User: What chemical problem does this site on a Pseudomonas energy transducer of the TonB family pose for a 71-residue minibinder?

Target: SSAPAAPAAAAVSSSASQAAKQSWQSHLLGHLARYKRYPEHARRRGIEGTSQVRFRLDGHGRVLSVALARSSGNAALDRATLAMIRRASPVPKPPAELLNGDHLEIVAPFIYNLERG

Starting binder: MSKLEKAIEKAQKALDKDPKEFMKLFKKLGNAFSEKELKTVEKYRKEFGIKSKEDAKNNVALWYILQKQLN

The predicted pose of the binder on its target:
Amino acid sequence: SSAPAAPAAAAVSSSASQAAKQSWQSHLLGHLARYKRYPEHARRRGIEGTSQVRFRLDGHGRVLSVALARSSGNAALDRATLAMIRRASPVPKPPAELLNGDHLEIVAPFIYNLERG
Amino acid sequence: MSKLEKAIEKAQKALDKDPKEFMKLFKKLGNAFSEKELKTVEKYRKEFGIKSKEDAKNNVALWYILQKQLN
């Protein structure tokens, strides 16, 4: 058998790093979804929308700040989204390679849509 | 690319420019899930304790959106 080339360790490290980022994203979103609450008044009135929020995490997953990046057009949905992010702290610890210095900034849309079935 | 991935990409392009168009495209996204994808989403929903089936489906689209931002 032939000996493998020296770059195999780097390729495995790169693949493992990408898998860690992807897994963390899944865990982050699953965690946040547990704290998401559709405001009852908005639900009863059929109000839907997307609140885009900017939030910053430290290296331990603590939420350092959260701000509205783009309004859904409905104040109740926007307030619910900001409150959700604050309640969810701490979130799963982000992989170190995602940090810019001591924090990670995320801009994400949070969608409020009504189930049809 | 799957039907679901194509639908997510189309909605994502609207996200920053036209929130109403994004919502319109996103609502149609529910029709792009295959039976296999829906089963996977339900396993994911239960694993993470997500109460809303819609929130679990939305997380699939959010995952793709974040992947591009964090890549």

Expert: The site spans a helix and neighbouring strands, mixing nonpolar side chains with polar and charged groups. A binder has to cover the greasy parts while replacing the hydrogen bonds to water that it displaces. All structures and binding changes here are computed predictions, not observations.

User: Take the starting binder as the reference, meaning the best design so far. Would K27N, in its helix 2, leave it binding any differently?

Expert: No, predicted binding is essentially the same, so the edit is not kept. The lysine's salt bridge to target E48 gives way to hydrogen bonds with target E48 and N113, plus contact with R116. These may compensate for the lost charge pair.

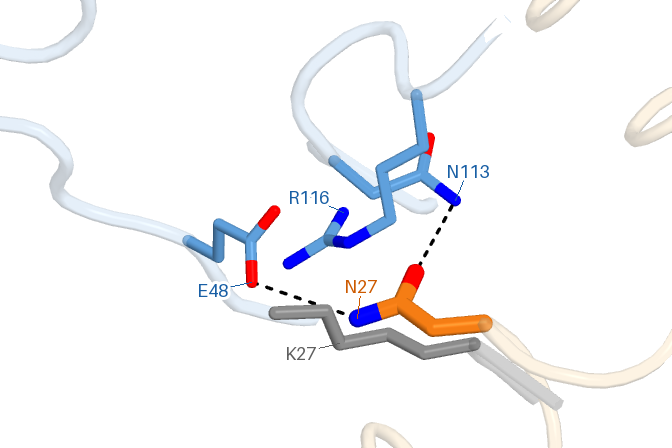
K27N beside target E48, N113 and R116, with the old side chain gray, the new one orange and target residues blue. Each close-up shows one of several predicted models, with close polar atoms joined by dashes; the text counts only contacts that most of the models share.

User: Following Y44I/F48T, in helix 3, how does the mutant compare?

Expert: It is predicted to bind worse. Binder Y44 hydrogen-bonds to the target backbone at S26 and G30, which isoleucine cannot do. Binder F48 covers target H27 and G30, while threonine reaches only G30. Either loss could be responsible.

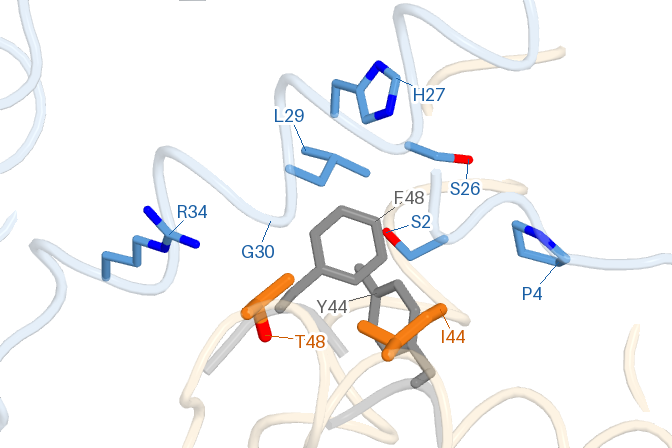
Y44I/F48T near target S26, H27 and G30.

User: How does L66K, in helix 4, alter recognition?

Expert: Predicted recognition worsens sharply, and the model cannot place the mutant reliably. The leucine rests against target L29, so the likely cost is burying a charge on a nonpolar patch.

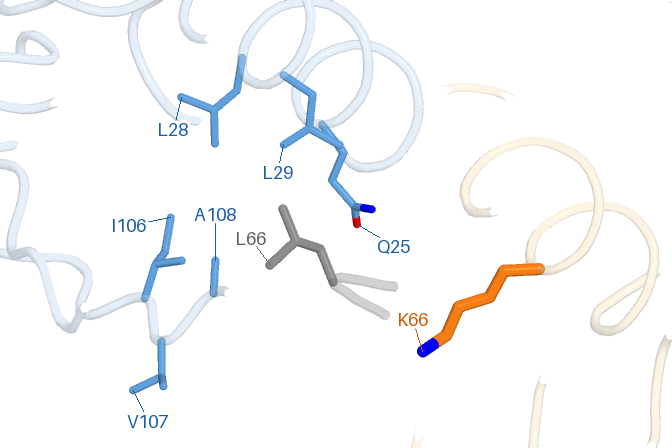
L66K laid onto the earlier design's pose, near target L28, L29 and I106.

User: Is L15F, in helix 1, expected to increase affinity?

Expert: No, a decrease is expected. Both side chains touch target Q52 and P109, so the contacts don't explain it. The rigid ring may simply fit less well.

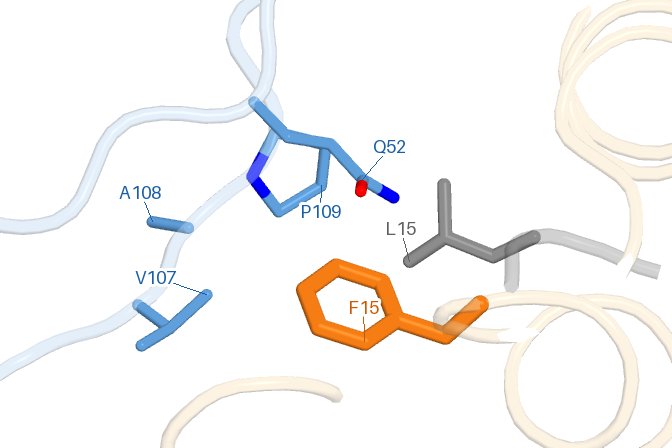
L15F beside target Q52 and P109.

User: If the loop edits D16Y/I50L were the only difference, would binding stay the same?

Expert: No, it is predicted to fall steeply, with no dependable bound structure. In the reference, binder D16 makes a backbone hydrogen bond with target R70, and binder I50 lies on target A33. Added bulk or altered branching could disturb these loops, but the edits cannot be separated.

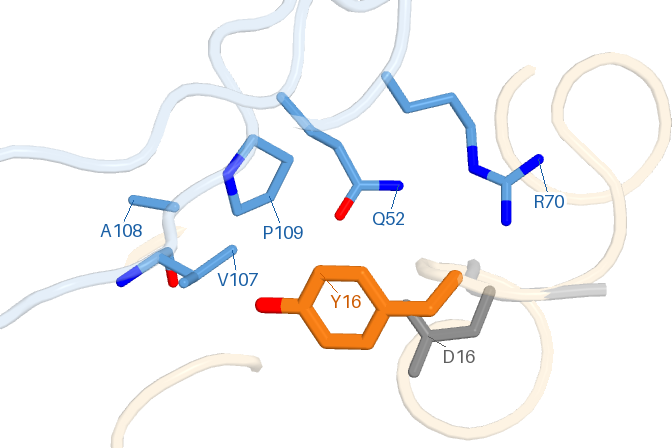
D16Y laid onto the earlier design's pose, near target Q52 and R70.

User: Would D55H/Q67H, in helix 4, change binding?

Expert: Yes, predicted binding is much weaker. Histidine at binder position 55 touches target A33 and K36 but loses the aspartate's salt bridge to K36. The other histidine meets target Q22, which the glutamine only grazes. The lost charge pair is a plausible cause, though not isolated.

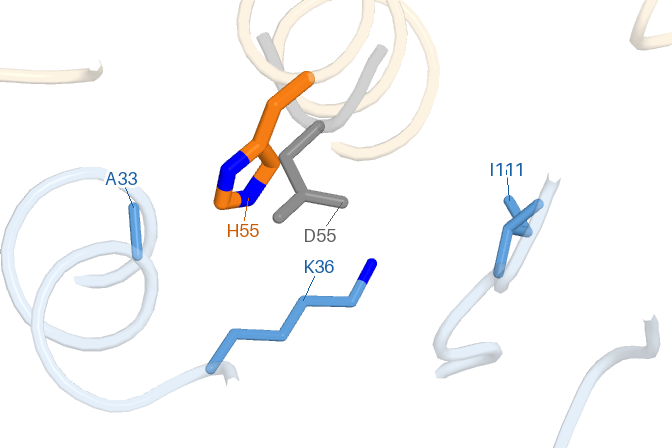
D55H beside target A33 and K36.

User: How does the binder compare after M23D, in helix 2?

Expert: It binds far worse in the prediction. Methionine covers target G49 and I111. Aspartate keeps G49 and hydrogen-bonds to target T50, but leaves I111. That bond probably cannot repay the lost nonpolar contact and the cost of stripping water from a carboxylate.

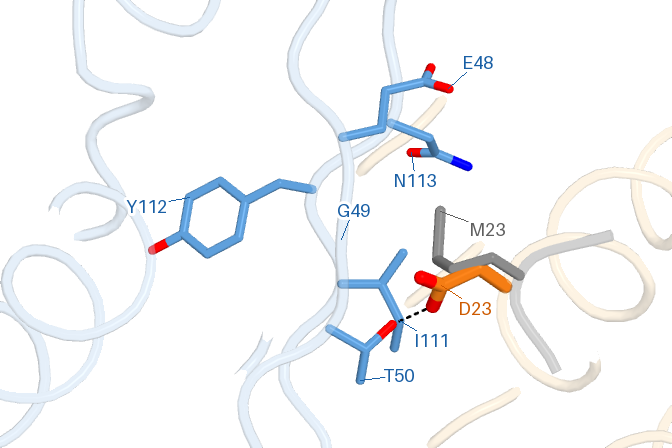
M23D near target G49, T50 and I111.

User: What does F22T/W63Y, in helices 2 and 4, do to recognition?

Expert: Predicted recognition improves, and this mutant becomes the reference. Threonine gives up the phenylalanine's contact with target I111 and only brushes T50. Tyrosine stays on target Q22 and Q25 and adds A6 and P7, but loses S26 and the hydrogen bond to Q22's backbone. Binder N58 and L62 gain contact with target I111 and F110, respectively. Smaller side chains may let the surfaces settle together, though neither edit can take the credit alone.

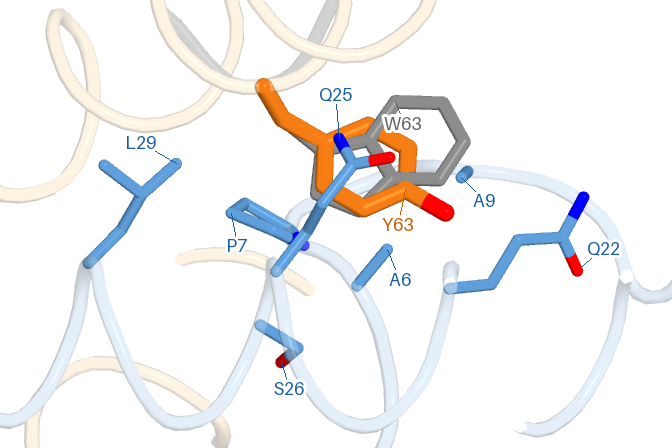
W63Y among target A6, P7, Q22 and Q25.

User: With those edits carried forward, should L15F/V41I, in helices 1 and 3, raise affinity?

Expert: No, a large decrease is expected. The phenylalanine touches target Q52, A108 and P109, but the hydrogen bonds from binder positions 15 and 16 to Q52 disappear. Binder V41 only skims target A8, and isoleucine makes no lasting contact. L15F is the likelier culprit, given its earlier result alone.

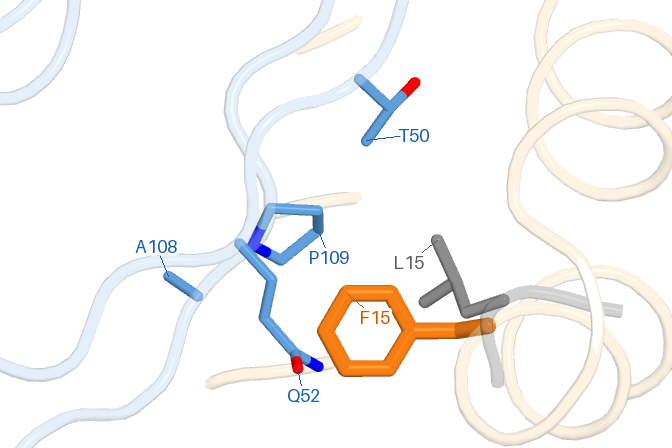
L15F beside target Q52, A108 and P109.

User: Would binding hold steady with only E37R/Y44L, in helix 3?

Expert: No, predicted binding drops greatly, and the mutant's placement is uncertain. Binder E37, which touches target A8, has its charge reversed. Leucine lacks the hydroxyl for binder Y44's hydrogen bond to the target G30 backbone. Either change might matter.

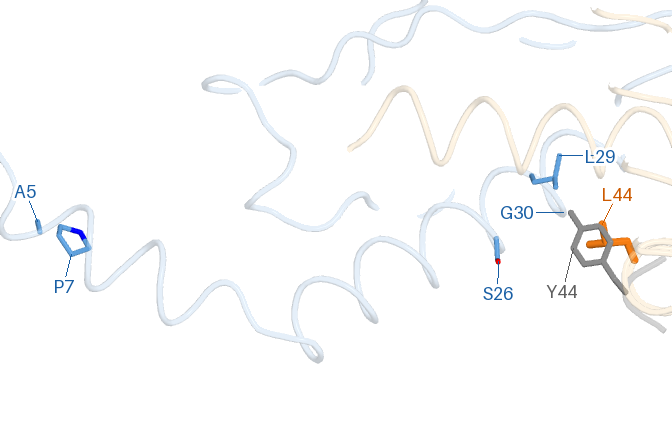
Y44L near target S26, L29 and G30.

User: Would F48Y/L62Q, in helices 3 and 4, make any difference?

Expert: Yes, the mutant is predicted to bind much more weakly. Tyrosine stays on target G30 and hydrogen-bonds to H27. Glutamine still meets target L29 and F110 and bonds to the P109 backbone, but puts a polar amide where leucine covers greasy surface. That may be costly, as may the loss of binder hydrogen bonds to target Q52 and the salt bridge to E48.

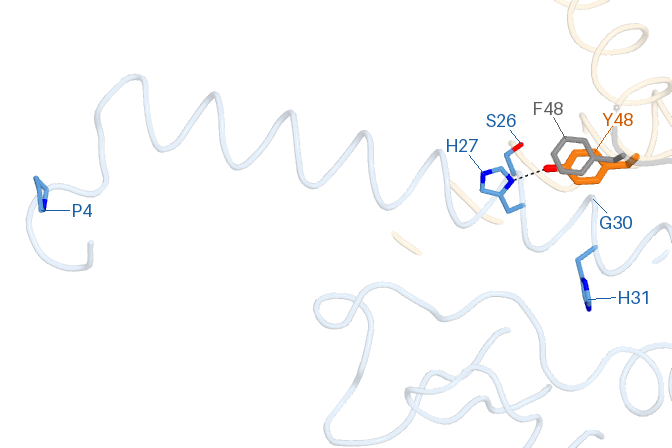
F48Y beside target H27 and G30.

User: How does L15K/Y63Q, in helices 1 and 4, compare with the reference?

Expert: Its predicted binding is far worse, with no trustworthy pose. Binder L15 sits on target P109, and binder Y63 spreads across target A6, P7, Q22 and Q25. Flexible polar side chains presumably cover these surfaces less well, though their separate effects are unknown.

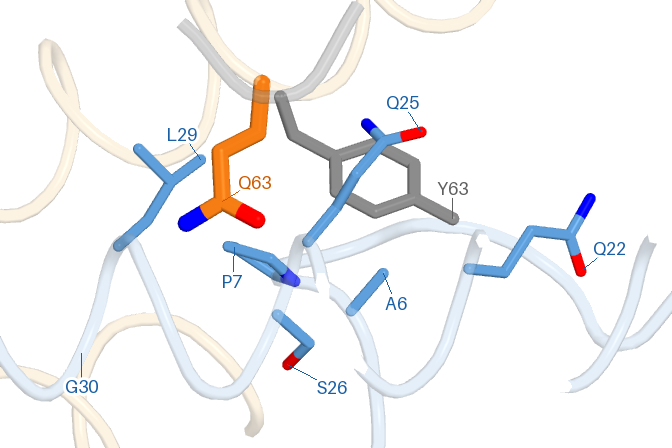
Y63Q laid onto the earlier design's pose, near target P7, Q22 and Q25.

User: How does L15F/F48T, in helices 1 and 3, affect recognition?

Expert: Predicted recognition worsens greatly, and no bound arrangement is convincing. The pair adds bulk by target P109 and removes the ring over target H27 and G30. Disturbing both patches together may be too much.

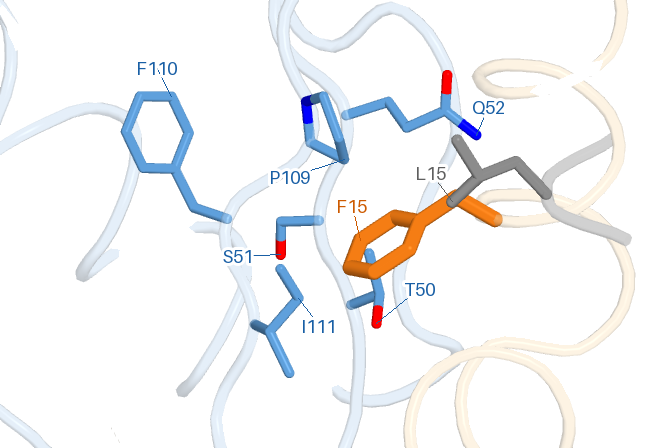
L15F laid onto the earlier design's pose, near target Q52 and P109.

User: Is an affinity gain expected from M23D/F48T, in helices 2 and 3?

Expert: No, a decrease is expected. Aspartate trades the methionine's contacts with target G49, I111 and N113 for a hydrogen bond to T50, and threonine scarcely reaches target G30. The drop is milder than for M23D alone in the starting binder, which the contacts don't explain.

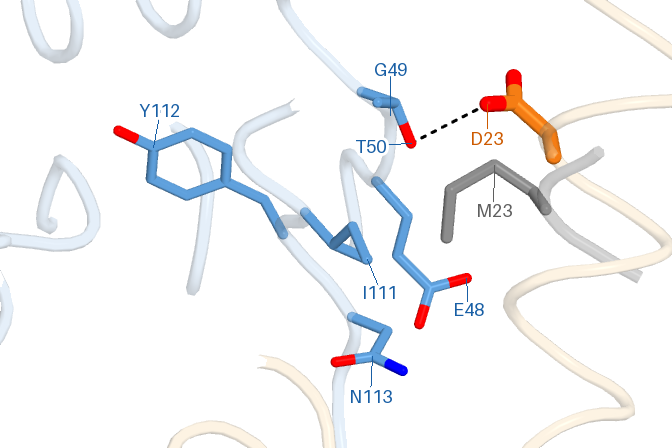
M23D near target T50, I111 and N113.

User: If only E37Q/V60A changed, in helices 3 and 4, would binding be unchanged?

Expert: No, a large fall is predicted, and the model finds no reliable placement. Binder E37 touches target A8, while binder V60 just grazes target P7 and A8. Such light contacts don't account for so large an effect.

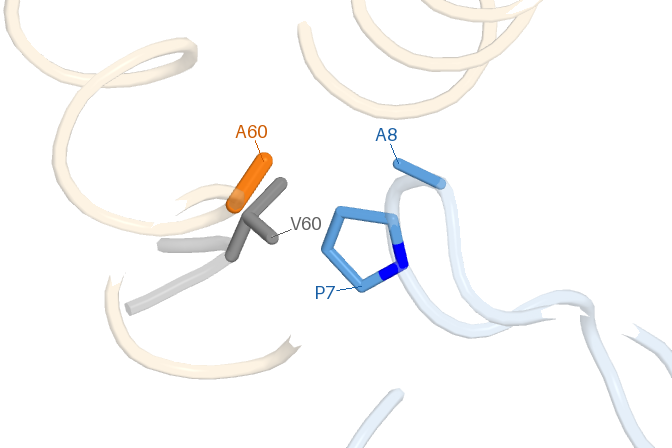
V60A laid onto the earlier design's pose, near target P7 and A8.

User: Would N58L, in helix 4, leave the binder binding any differently?

Expert: Yes, more strongly in the prediction, so this mutant becomes the reference. Asparagine touches target I111 and hydrogen-bonds to N113. Leucine gives up that bond but keeps I111, probably a better match for its nonpolar side chain. Binder K27 also gains contact with target N113.

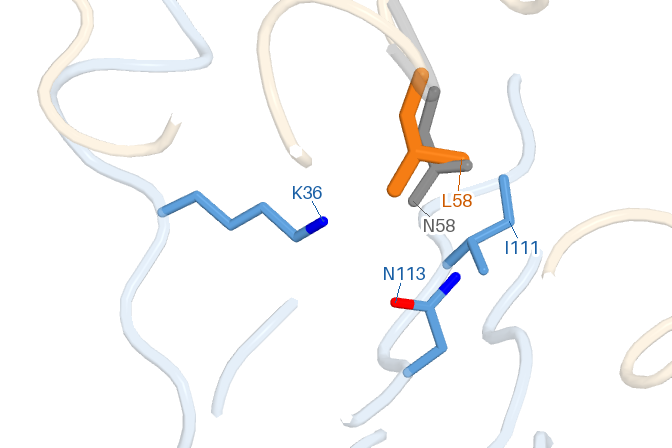
N58L beside target I111 and N113.

User: With N58L included, how does the binder fare after N59Q, next along the helix?

Expert: It is predicted to bind far worse. Glutamine keeps the hydrogen bond to the target L29 backbone but loses the close packing against that residue. Binder I50 also leaves target A33, and binder E54 loses its bond to target N113. The extra methylene may push the surfaces out of register.

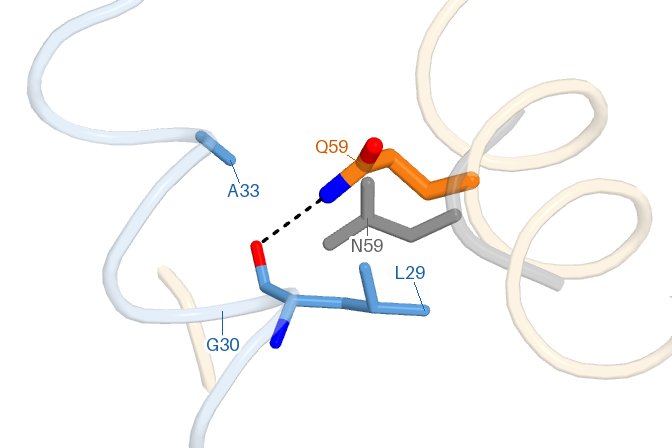
N59Q near target L29, G30 and A33.

User: How does D55F, also in helix 4, alter recognition?

Expert: Predicted recognition worsens sharply, leaving the pose in doubt. Phenylalanine cannot replace the aspartate's salt bridge to target K36. Together with the earlier histidine mutant, this suggests that the position wants a small, negatively charged side chain.

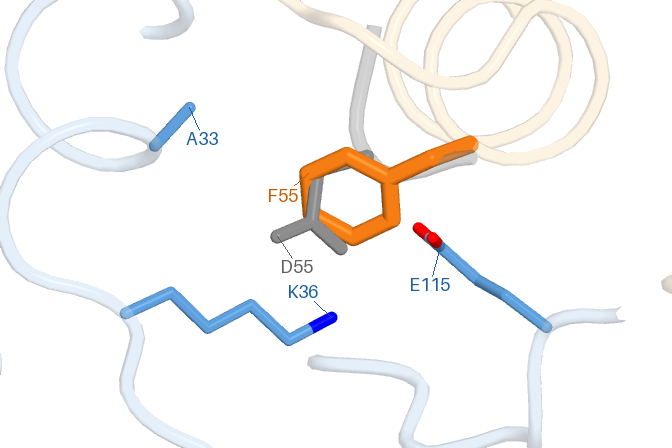
D55F near target A33, K36 and E115.

User: Is D16K/M23D, in a loop and helix 2, expected to increase affinity?

Expert: No, a large decrease is expected. Lysine loses the aspartate's hydrogen bond to target Q52, making a backbone bond with target R70 instead. Aspartate at binder position 23 again bonds to target T50 and abandons I111. M23D could explain much of the loss, although D16K may contribute.

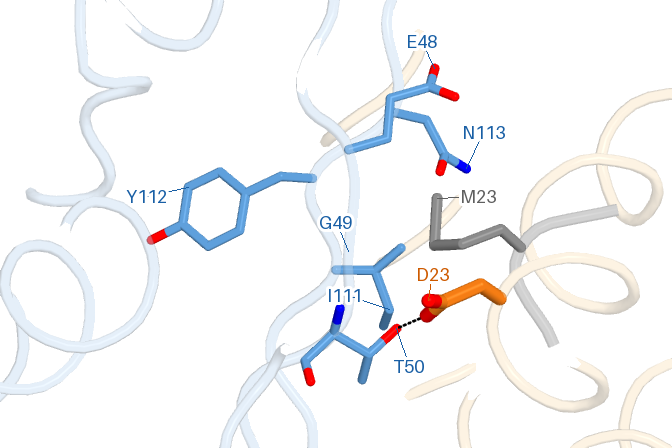
M23D near target G49, T50 and I111.

User: Which design comes out best overall?

Expert: The one carrying F22T/N58L/W63Y. It is predicted to bind far better than the starting binder, and its interface is modelled with confidence.

Final binder: MSKLEKAIEKAQKALDKDPKETMKLFKKLGNAFSEKELKTVEKYRKEFGIKSKEDAKLNVALYYILQKQLN

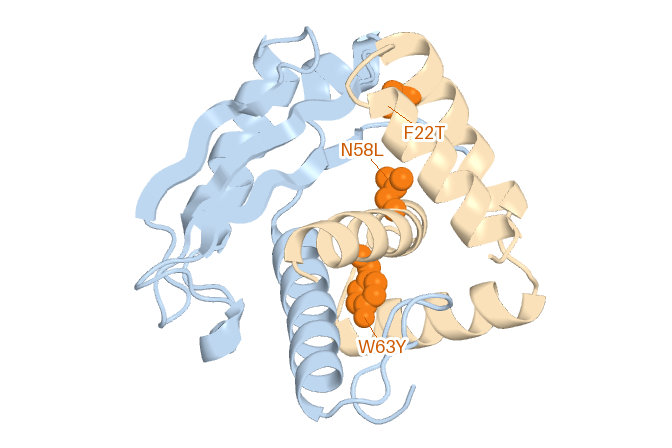
The final complex, with the target pale blue, the binder pale orange and side chains that differ from the start as orange spheres.

User: So what does this target want from a binder?

Expert: The predictions favor a nonpolar centre: binder M23, F26 and L58 on target I111, binder L62 and L66 on target L29, and binder L15 on target P109. Along the target helix, they favor keeping the binder's aromatic Y44, F48 and Y63, though evidence for these comes only from paired edits, as does that for the small T22.

The favored polar contacts are specific: binder D55 pairs with target K36, and the short amide of binder N59 reaches the target L29 backbone. Binder position 27 is more forgiving, accepting lysine or asparagine.

The predictions argue against charge at binder positions 23 and 66, phenylalanine at 15 or 55, and a longer amide at 59. They also warn against trading nonpolar coverage for a hydrogen bond, particularly at target I111.